Side-chain choices in a nanobody against a nitroreductase domain-containing protein

A site that combines an exposed strand, nonpolar patches and charges of both signs poses a mixed chemical problem, because a binder must cover the nonpolar surface without leaving polar groups buried and unpaired. The target here, a nitroreductase domain-containing protein from Actinomycetota, presented such a site to a 122-residue nanobody. All structures and binding outcomes below were computed, and none was measured.

Target sequence: MGWFRRRRREARVAREDRQVPDALRDHLTHFVATRRGVEAWVEQPTSFNKPSLLLVAADGESTRRGLPSAAYGYEFAARCNIPCYDAGVVPYPKRMREYGLRAKRARQ

Starting nanobody: EVQLVESGGGVVQPGRSLRLSCAASGFSISNNRMHWVRQAPGKGLEWIGNIDQAGDTDYNPSLKSLVTISRDDSTNTLYLQMNSLRAEDTAIYYCARLVIVRPSGTITAASWGKGTLVTVSS

The predicted pose of the binder on its target:
Amino acid sequence: MGWFRRRRREARVAREDRQVPDALRDHLTHFVATRRGVEAWVEQPTSFNKPSLLLVAADGESTRRGLPSAAYGYEFAARCNIPCYDAGVVPYPKRMREYGLRAKRARQ
Amino acid sequence: EVQLVESGGGVVQPGRSLRLSCAASGFSISNNRMHWVRQAPGKGLEWIGNIDQAGDTDYNPSLKSLVTISRDDSTNTLYLQMNSLRAEDTAIYYCARLVIVRPSGTITAASWGKGTLVTVSS
């Protein structure tokens, strides 16, 4: 009884890991694949927030998504062969703020 | 194929200034965020700062007033200017590309230079 329950639980956990939200993985992968010079910032969890990943392209366009773990963020960046920084150590790039200002002006 | 070669280290008296160079080959420094890192005797790696693709710099707050990072894209060379050097600035200085910086302060990179030794001694 315990052996079957342990194997089923392990198999279910493995499937859930492989089934980490497709939408999250697909979004982040698409961003990296379609932009130049993407760099990653891992934002560590707080008592109120889960960890997150900020991706910033060469032109300053960015996207941010919540992560299942901070480790996932570093593993994602390694798989994509992009730099990855802890947001508490390396400041966010100025180009991200400048991009936001350009995008806002273009909409007006 | 990718190489980073630091130079300009040596023995210098306290209070003096020193400029380190990092000659890059196999890639363009203007397309990469480049970092300076140092390691004092018996200590771990310490992040000094970086310069991004747009030329914007960021520094370790504890070193901000003492260092300036610049680059010359035409010679593919990264620079570290250090002023008012102190004995505690004695270290091997490295330039690096494709850096991973973790919260523990652990720093890894895809490309490191060999390092250049700076000794600050009276």
């Amino acid at each position: 009884m315990g052996w079957f329950r342990r194997r089923r639980r392990e198999a279910r956990v493995a499937r859930e890991d492989r089934q980490v939200p497709d939408a999250l993985r697909d979004h982040l992968t698409h961003f990296v694949a379609t932009r130049r010079g993407v760099e990653a910032w891992v934002e560590q969890p707080t008592s109120f927030n889960k960890p997150s990943l900020l991706l910033v392209a060469a032109d300053g366009e960015s996207t941010r998504r919540g992560l299942p773990s901070a480790a996932y963020g570093y593993e994602f960046a390694a798989r994509c062969n992009i730099p990855c920084y802890d947001a508490g150590v390396v400041p966010y790039p100025k180009r991200m703020r400048e991009y936001g200002l350009r995008a806002k002006r273009a909409r007006q | 194929e990718v190489q980073l070669v630091e130079s300009g280290g040596g023995v210098v008296q306290p209070g003096r200034s020193l400029r380190l160079s990092c000659a890059a080959s196999g890639f363009s420094i203007s397309n990469n965020r480049m970092h300076w890192v140092r390691q004092a005797p018996g200590k771990g790696l310490e992040w000094i700062g970086n310069i991004d693709q747009a030329g914007d710099t960021d520094y370790n707050p504890s070193l901000k007033s003492l260092v300036t990072i610049s680059r010359d894209d035409s010679t593919n060379t990264l620079y570290l200017q250090m002023n008012s050097l102190r004995a505690e600035d004695t270290a091997i200085y490295y330039c690096a590309r494709l850096v991973i910086v973790r919260p523990s302060g652990t720093i890894t990179a895809a490309s490191w230079g060999k390092g250049t030794l700076v000794t600050v001694s009276s």

Residues are numbered sequentially along each chain, not by an antibody convention. In the starting model, the binder's CDR3 loop paired its backbone with target Cys84 and Asp86, while CDR1 faced target Glu39 and Tyr85, and CDR2 lay against target Pro91 and Lys94. Each design was made from, and compared with, the best so far, called the reference.

The first design carried R33W in CDR1, where the arginine had touched target Trp41 and Tyr85, formed a salt bridge with Glu39 and sat near the like charge of Arg95. The substitution was predicted to make the binder inferior to the reference. No reliable pose emerged, so the new contacts were unknown, but a rigid indole may have been too bulky here. Arg33 stayed.

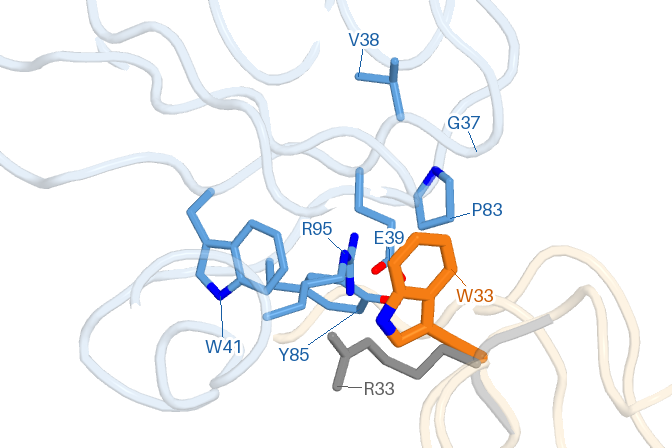
R33W laid onto the earlier pose near target Glu39, Trp41, Tyr85 and Arg95, with the old side chain gray, the new one orange and target residues blue. The close-ups each come from a single predicted structure, whose polar contacts are dashed; a bond that most other predictions lack is treated as absent in the text.

The substitution I100T changed a CDR3 isoleucine that rested on target Tyr74. With it, the predicted affinity rose. Threonine kept that contact and also reached target Cys84, while binder Val99 settled against target Tyr85. The smaller, still branched side chain probably let the loop fit the strand more closely. This design became the reference.

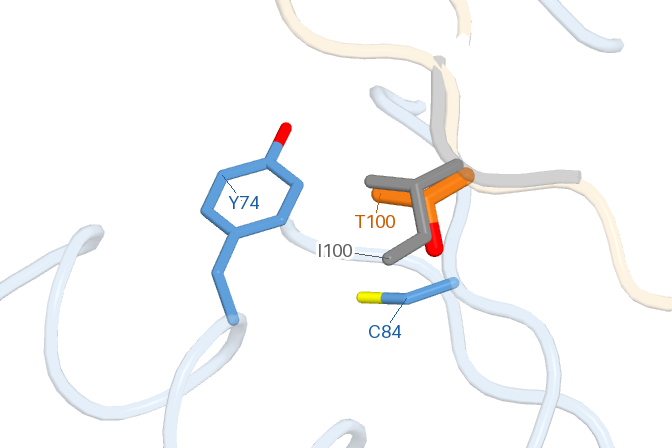
I100T beside target Tyr74 and Cys84.

In CDR2, D58P replaced an aspartate lying against target Pro91. The modelled binder held the target about as well as the reference did. Proline found no steady partner and binder Val99 left target Tyr85, but binder Asp56 was no longer near the like charge of target Glu98. These effects may have cancelled, and Asp58 was retained.

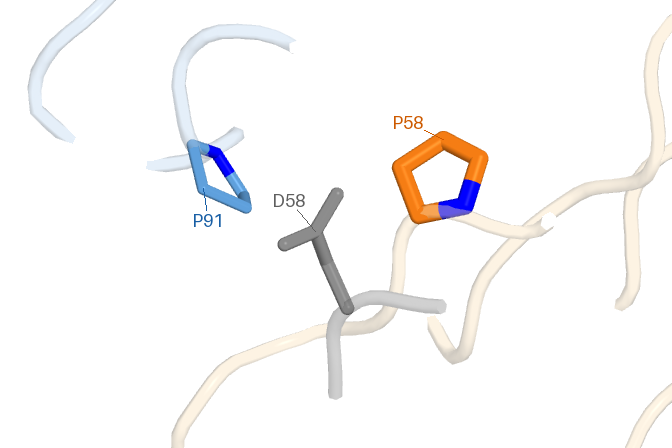
D58P beside target Pro91.

Nearby, D56G removed the CDR2 side chain that touched target Lys94 and lay close to Glu98. Predicted affinity after this substitution was greatly reduced. Glycine made no lasting contact, binder Arg33 lost target Tyr85, and binder Asp58 lost target Pro91. The missing side chain, or the flexibility of glycine, probably unsettled the interface beyond this position. The reference stood.

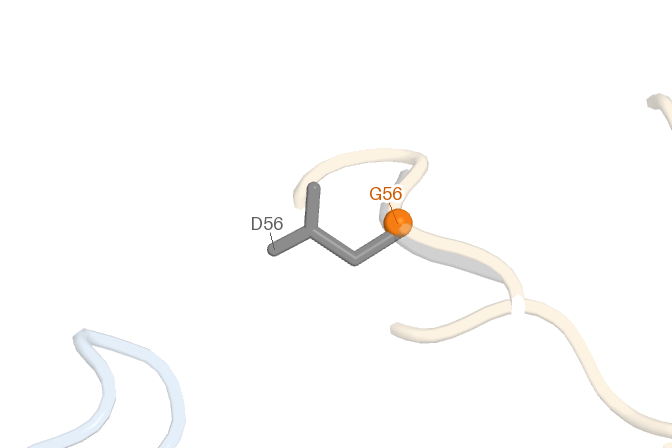
D56G with the old binder laid onto the new pose and no target residue close enough to draw.

The substitution P103A altered a CDR3 proline that contacted target Tyr74 and Asp86 in the reference. In a word, the prediction was better. Alanine stayed on target Asp86 and touched Gln44 in place of Tyr74, and binder Asp56 was no longer close to target Glu98. Release from the proline ring may have let the loop sit more comfortably. This design, carrying I100T and P103A, became the reference.

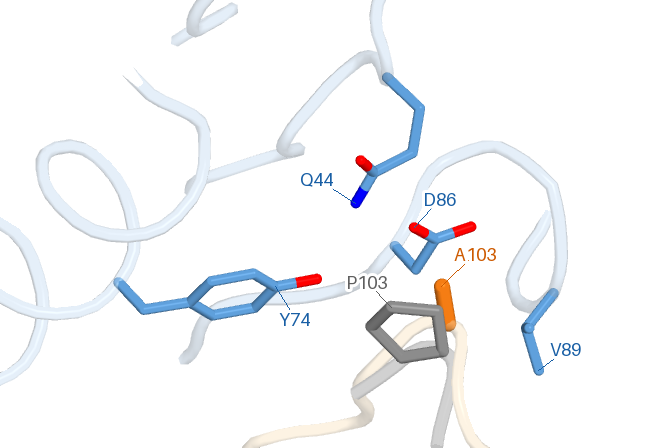
P103A among target Gln44, Tyr74, Asp86 and Val89.

On this background, D56G again removed the aspartate resting on target Lys94. In computed binding, the design was far inferior to the reference. Glycine again had no steady partner, and this time binder Arg33 lost target Trp41. The same result on two backgrounds suggested that a side chain at position 56 helped to hold the neighbouring CDR1 in place as well. Asp56 was kept.

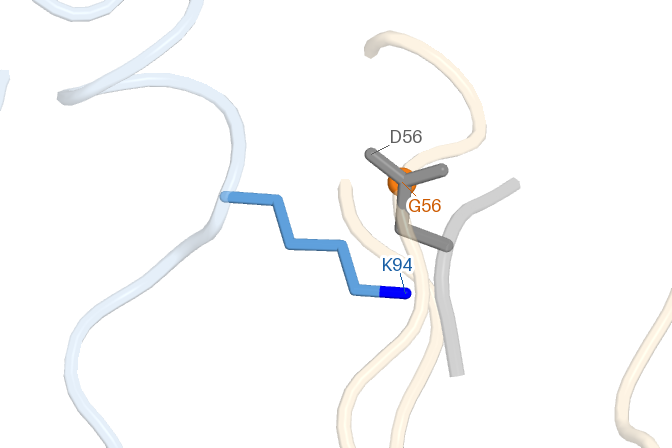
D56G beside target Lys94.

In CDR2, Q53L replaced a glutamine that only grazed target Gly37, Glu39 and Arg95. With leucine, the predicted affinity fell. The new side chain merely brushed target Ala58, and binder Asp56 again approached target Glu98. Such light contacts explained little, although a nonpolar group may have suited these charged surroundings less well than an amide. Gln53 remained.

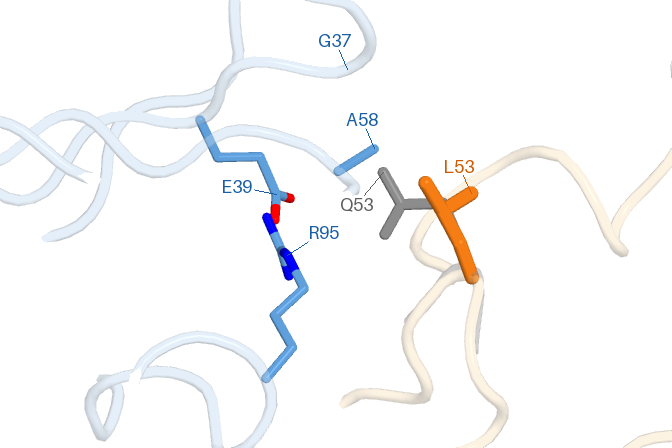
Q53L with target Gly37, Glu39, Ala58 and Arg95.

The substitution R33P removed the CDR1 arginine that bridged to target Glu39, touched Trp41 and Tyr85, and lay near Arg95. With it in place, the binder was expected to bind far better. Proline rested on target Glu39 alone, binder Leu98 shifted from target Pro83 to Asn81 and Ile82, and binder Asp56 came near target Glu98. A compact, neutral residue probably relieved crowding and repulsion from target Arg95, which would have outweighed the lost salt bridge, and the ring may also have steadied CDR1. R33P joined I100T and P103A in the reference.

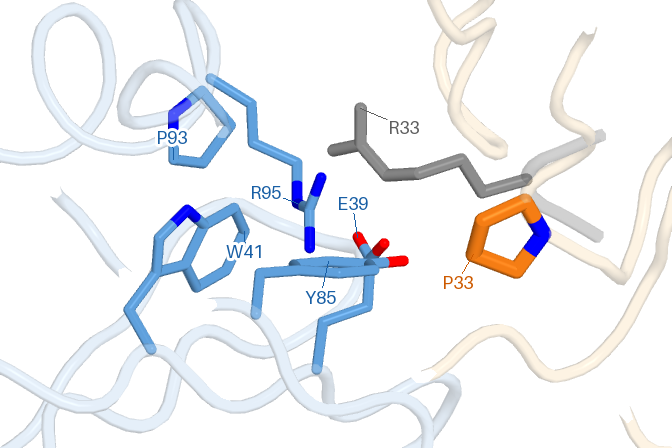
R33P among target Glu39, Trp41, Tyr85, Pro93 and Arg95.

In CDR3, R102F replaced an arginine that lay against target Tyr74. Computed affinity afterwards was essentially unchanged. Phenylalanine touched the same tyrosine, which suggested that the contact depended on a broad side-chain surface more than on positive charge. The reference kept Arg102.

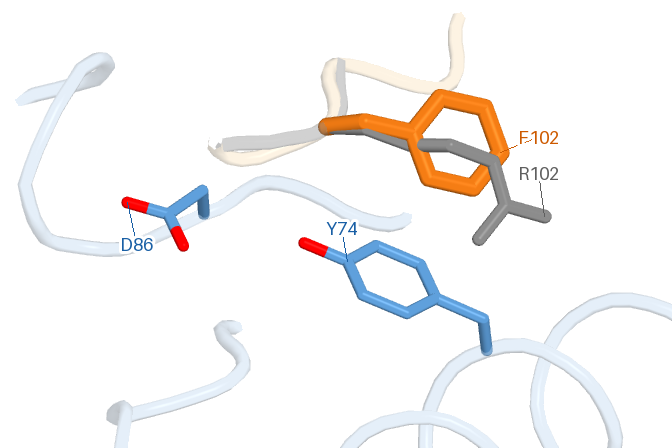
R102F beside target Tyr74 and Asp86.

The substitution D56Q put a longer, neutral amide in place of the aspartate that touched target Lys94 and sat near Glu98. The predicted effect was best summed up as neutral. Glutamine contacted target Lys94 and Arg95 and hydrogen-bonded to the Arg95 backbone and to Glu98, while the backbone of binder Thr57 bonded to target Lys94. These bonds may only have repaid the cost of displacing water and ordering a longer side chain. Negative charge thus seemed dispensable here, though Asp56 stayed.

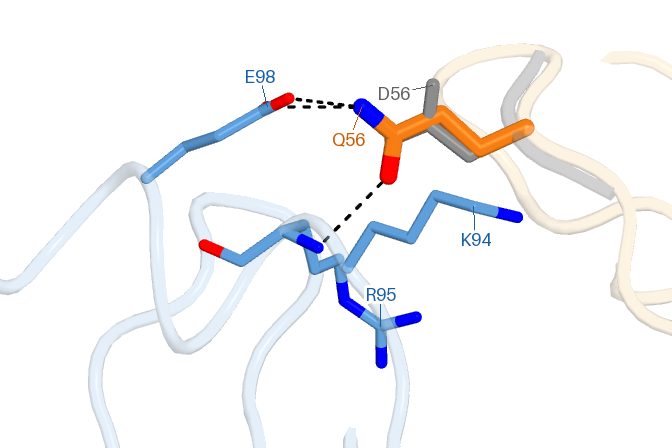
D56Q with target Lys94, Arg95 and Glu98.

Further along CDR2, Y59H exchanged a tyrosine that scarcely reached target Pro91. The substitution left the binder on par with the reference in predicted binding. Histidine made the same glancing contact, as might be expected at the rim of an interface, and was not carried forward.

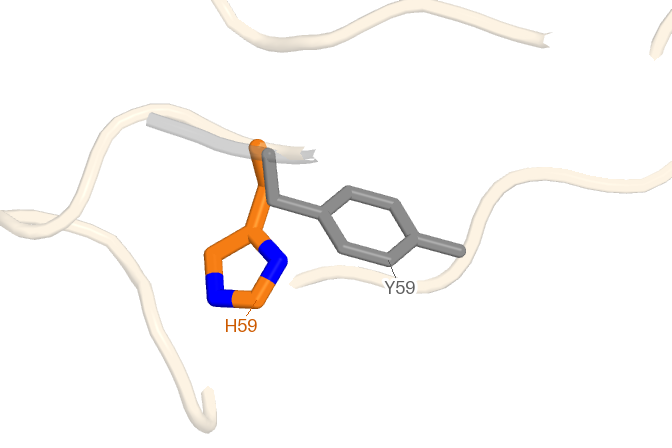
Y59H, with no target residue close enough to draw.

In CDR3, L98W enlarged the leucine that rested on target Asn81 and Ile82. With tryptophan, the modelled affinity dropped. The indole lay on target Pro83 instead, possibly because it was too large for the space that leucine had occupied. The reference was unaltered.

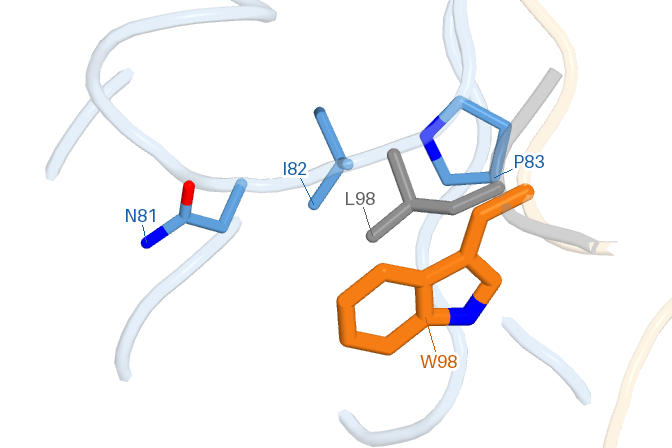
L98W beside target Asn81, Ile82 and Pro83.

The substitution L98N offered a small polar side chain where leucine had met target Asn81 and Ile82. This binder was predicted to bind about as well as the reference. Asparagine hydrogen-bonded to target Asn81 and touched Pro83, apparently an even trade for the leucine packing. Leu98 was retained.

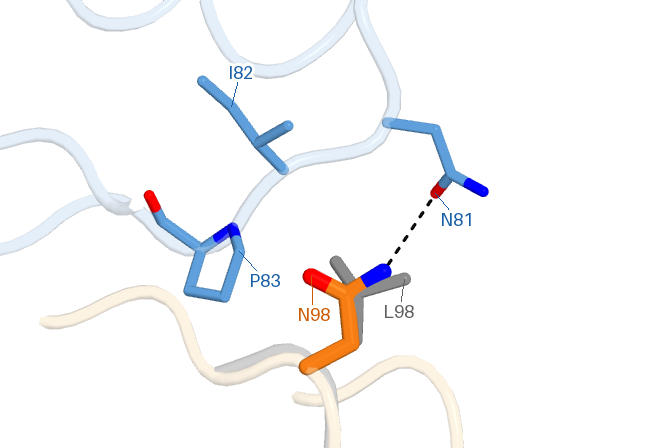
L98N beside target Asn81, Ile82 and Pro83.

With L98K, a flexible, charged residue replaced the same leucine on target Asn81 and Ile82. Predicted affinity was about the same. Lysine kept only the contact with target Asn81 and was not adopted. Taken together, these variants suggested that position 98 was more sensitive to bulk than to polarity.

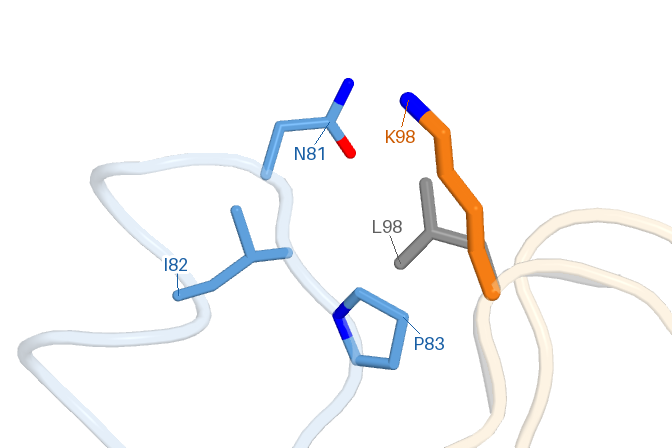
L98K beside target Asn81, Ile82 and Pro83.

The substitution V99G changed a CDR3 valine whose backbone paired with that of target Cys84 and whose side chain lay on Tyr85. Put briefly, the prediction was far worse. The backbone pairing survived, but the contact with target Tyr85 vanished and binder Leu98 lost target Asn81 and Ile82. A new bond from the backbone of binder Thr57 to target Lys94 did not compensate. Valine favors an extended backbone, so it probably supplied both packing and shape, and it was kept.

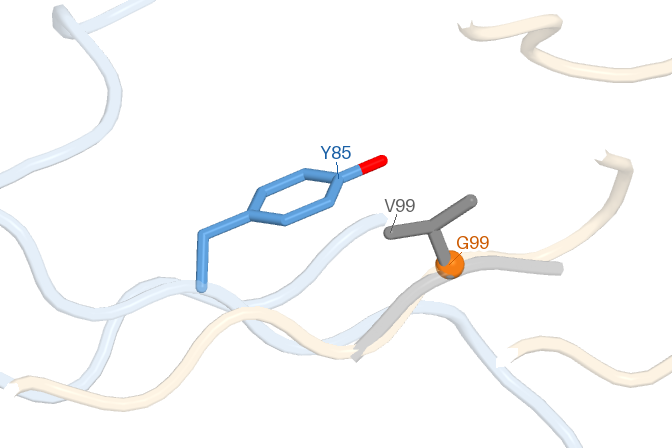
V99G beside target Tyr85.

In CDR1, P33Y replaced the proline resting on target Glu39. In modelled binding, this made the design far inferior to the reference. Tyrosine hydrogen-bonded to the backbone of target Val38 and touched Pro83, while binder Asp56 and Asp58 lost target Lys94 and Pro91, respectively. As with tryptophan, the aromatic ring was probably too large, and here it seemed to push CDR2 off its contacts. Pro33 stayed.

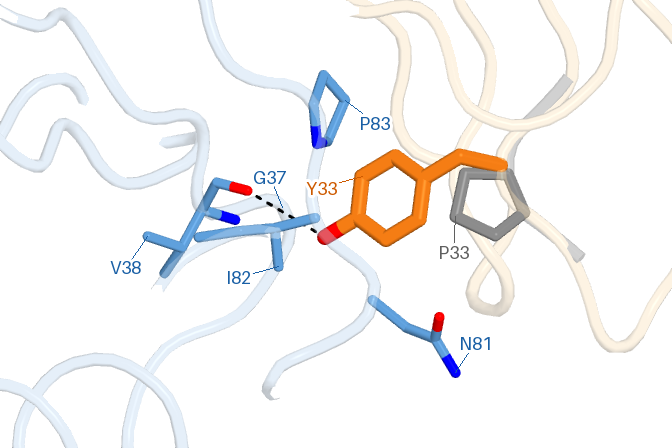
P33Y with the old binder laid onto the new pose, near target Gly37, Val38, Asn81, Ile82 and Pro83.

The substitution R102Y placed tyrosine where the CDR3 arginine had touched target Tyr74. The predicted affinity stayed about where it was. Like phenylalanine, tyrosine preserved that contact, and its hydroxyl apparently added nothing. Arg102 was retained.

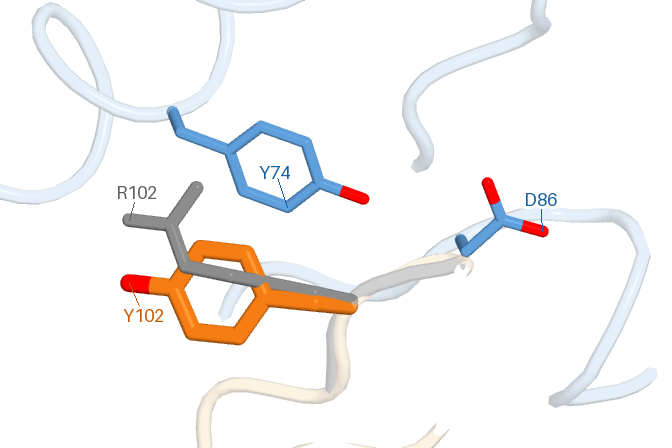
R102Y beside target Tyr74 and Asp86.

The highest-ranked design of the series combined R33P, I100T and P103A. It was predicted to bind far better than the starting nanobody, and its interface was modelled with confidence.

Final nanobody: EVQLVESGGGVVQPGRSLRLSCAASGFSISNNPMHWVRQAPGKGLEWIGNIDQAGDTDYNPSLKSLVTISRDDSTNTLYLQMNSLRAEDTAIYYCARLVTVRASGTITAASWGKGTLVTVSS

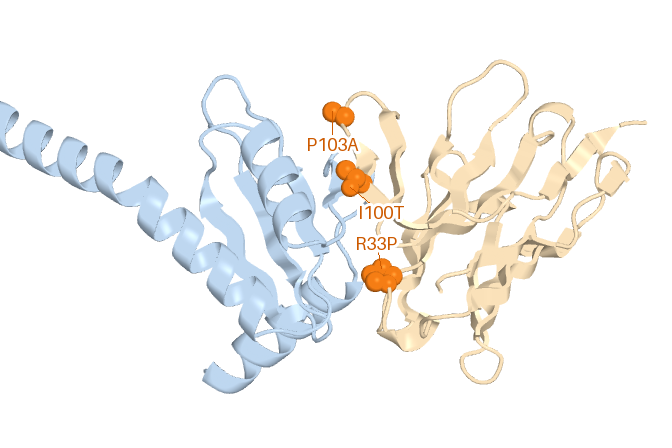
The whole final complex, with the target pale blue, the binder pale orange and the side chains changed by R33P, I100T and P103A as orange spheres.

The predictions favored a binder whose CDR3 ran along the target strand, with Val99 and Val101 pairing with the backbone at target Cys84 and Asp86 and their nonpolar side chains together covering target Tyr85, Val89 and Val90. Binder His35 hydrogen-bonded to target Tyr85, and framework Trp47 covered target Val90 and Pro91. Around this core, binder Asn31, Asp52 and Gln53 made polar links to target Arg36, Arg95 and the Gly37 backbone, respectively. Of these binder residues, only Val99 and Gln53 were varied, so the importance of the others was inferred from the model alone.

Elsewhere on the binder, the predictions favored compact residues: proline at 33, threonine at 100 and alanine at 103. Position 56 called for a side chain that reached target Lys94, whether aspartate or glutamine. Position 98 accepted leucine, asparagine or lysine, position 102 accepted arginine, phenylalanine or tyrosine, and positions 58 and 59 tolerated the substitutions tried. The choices that lowered predicted affinity, and so the ones to avoid, were large aromatic residues at 33, tryptophan at 98, leucine at 53 and glycine at 56 or 99.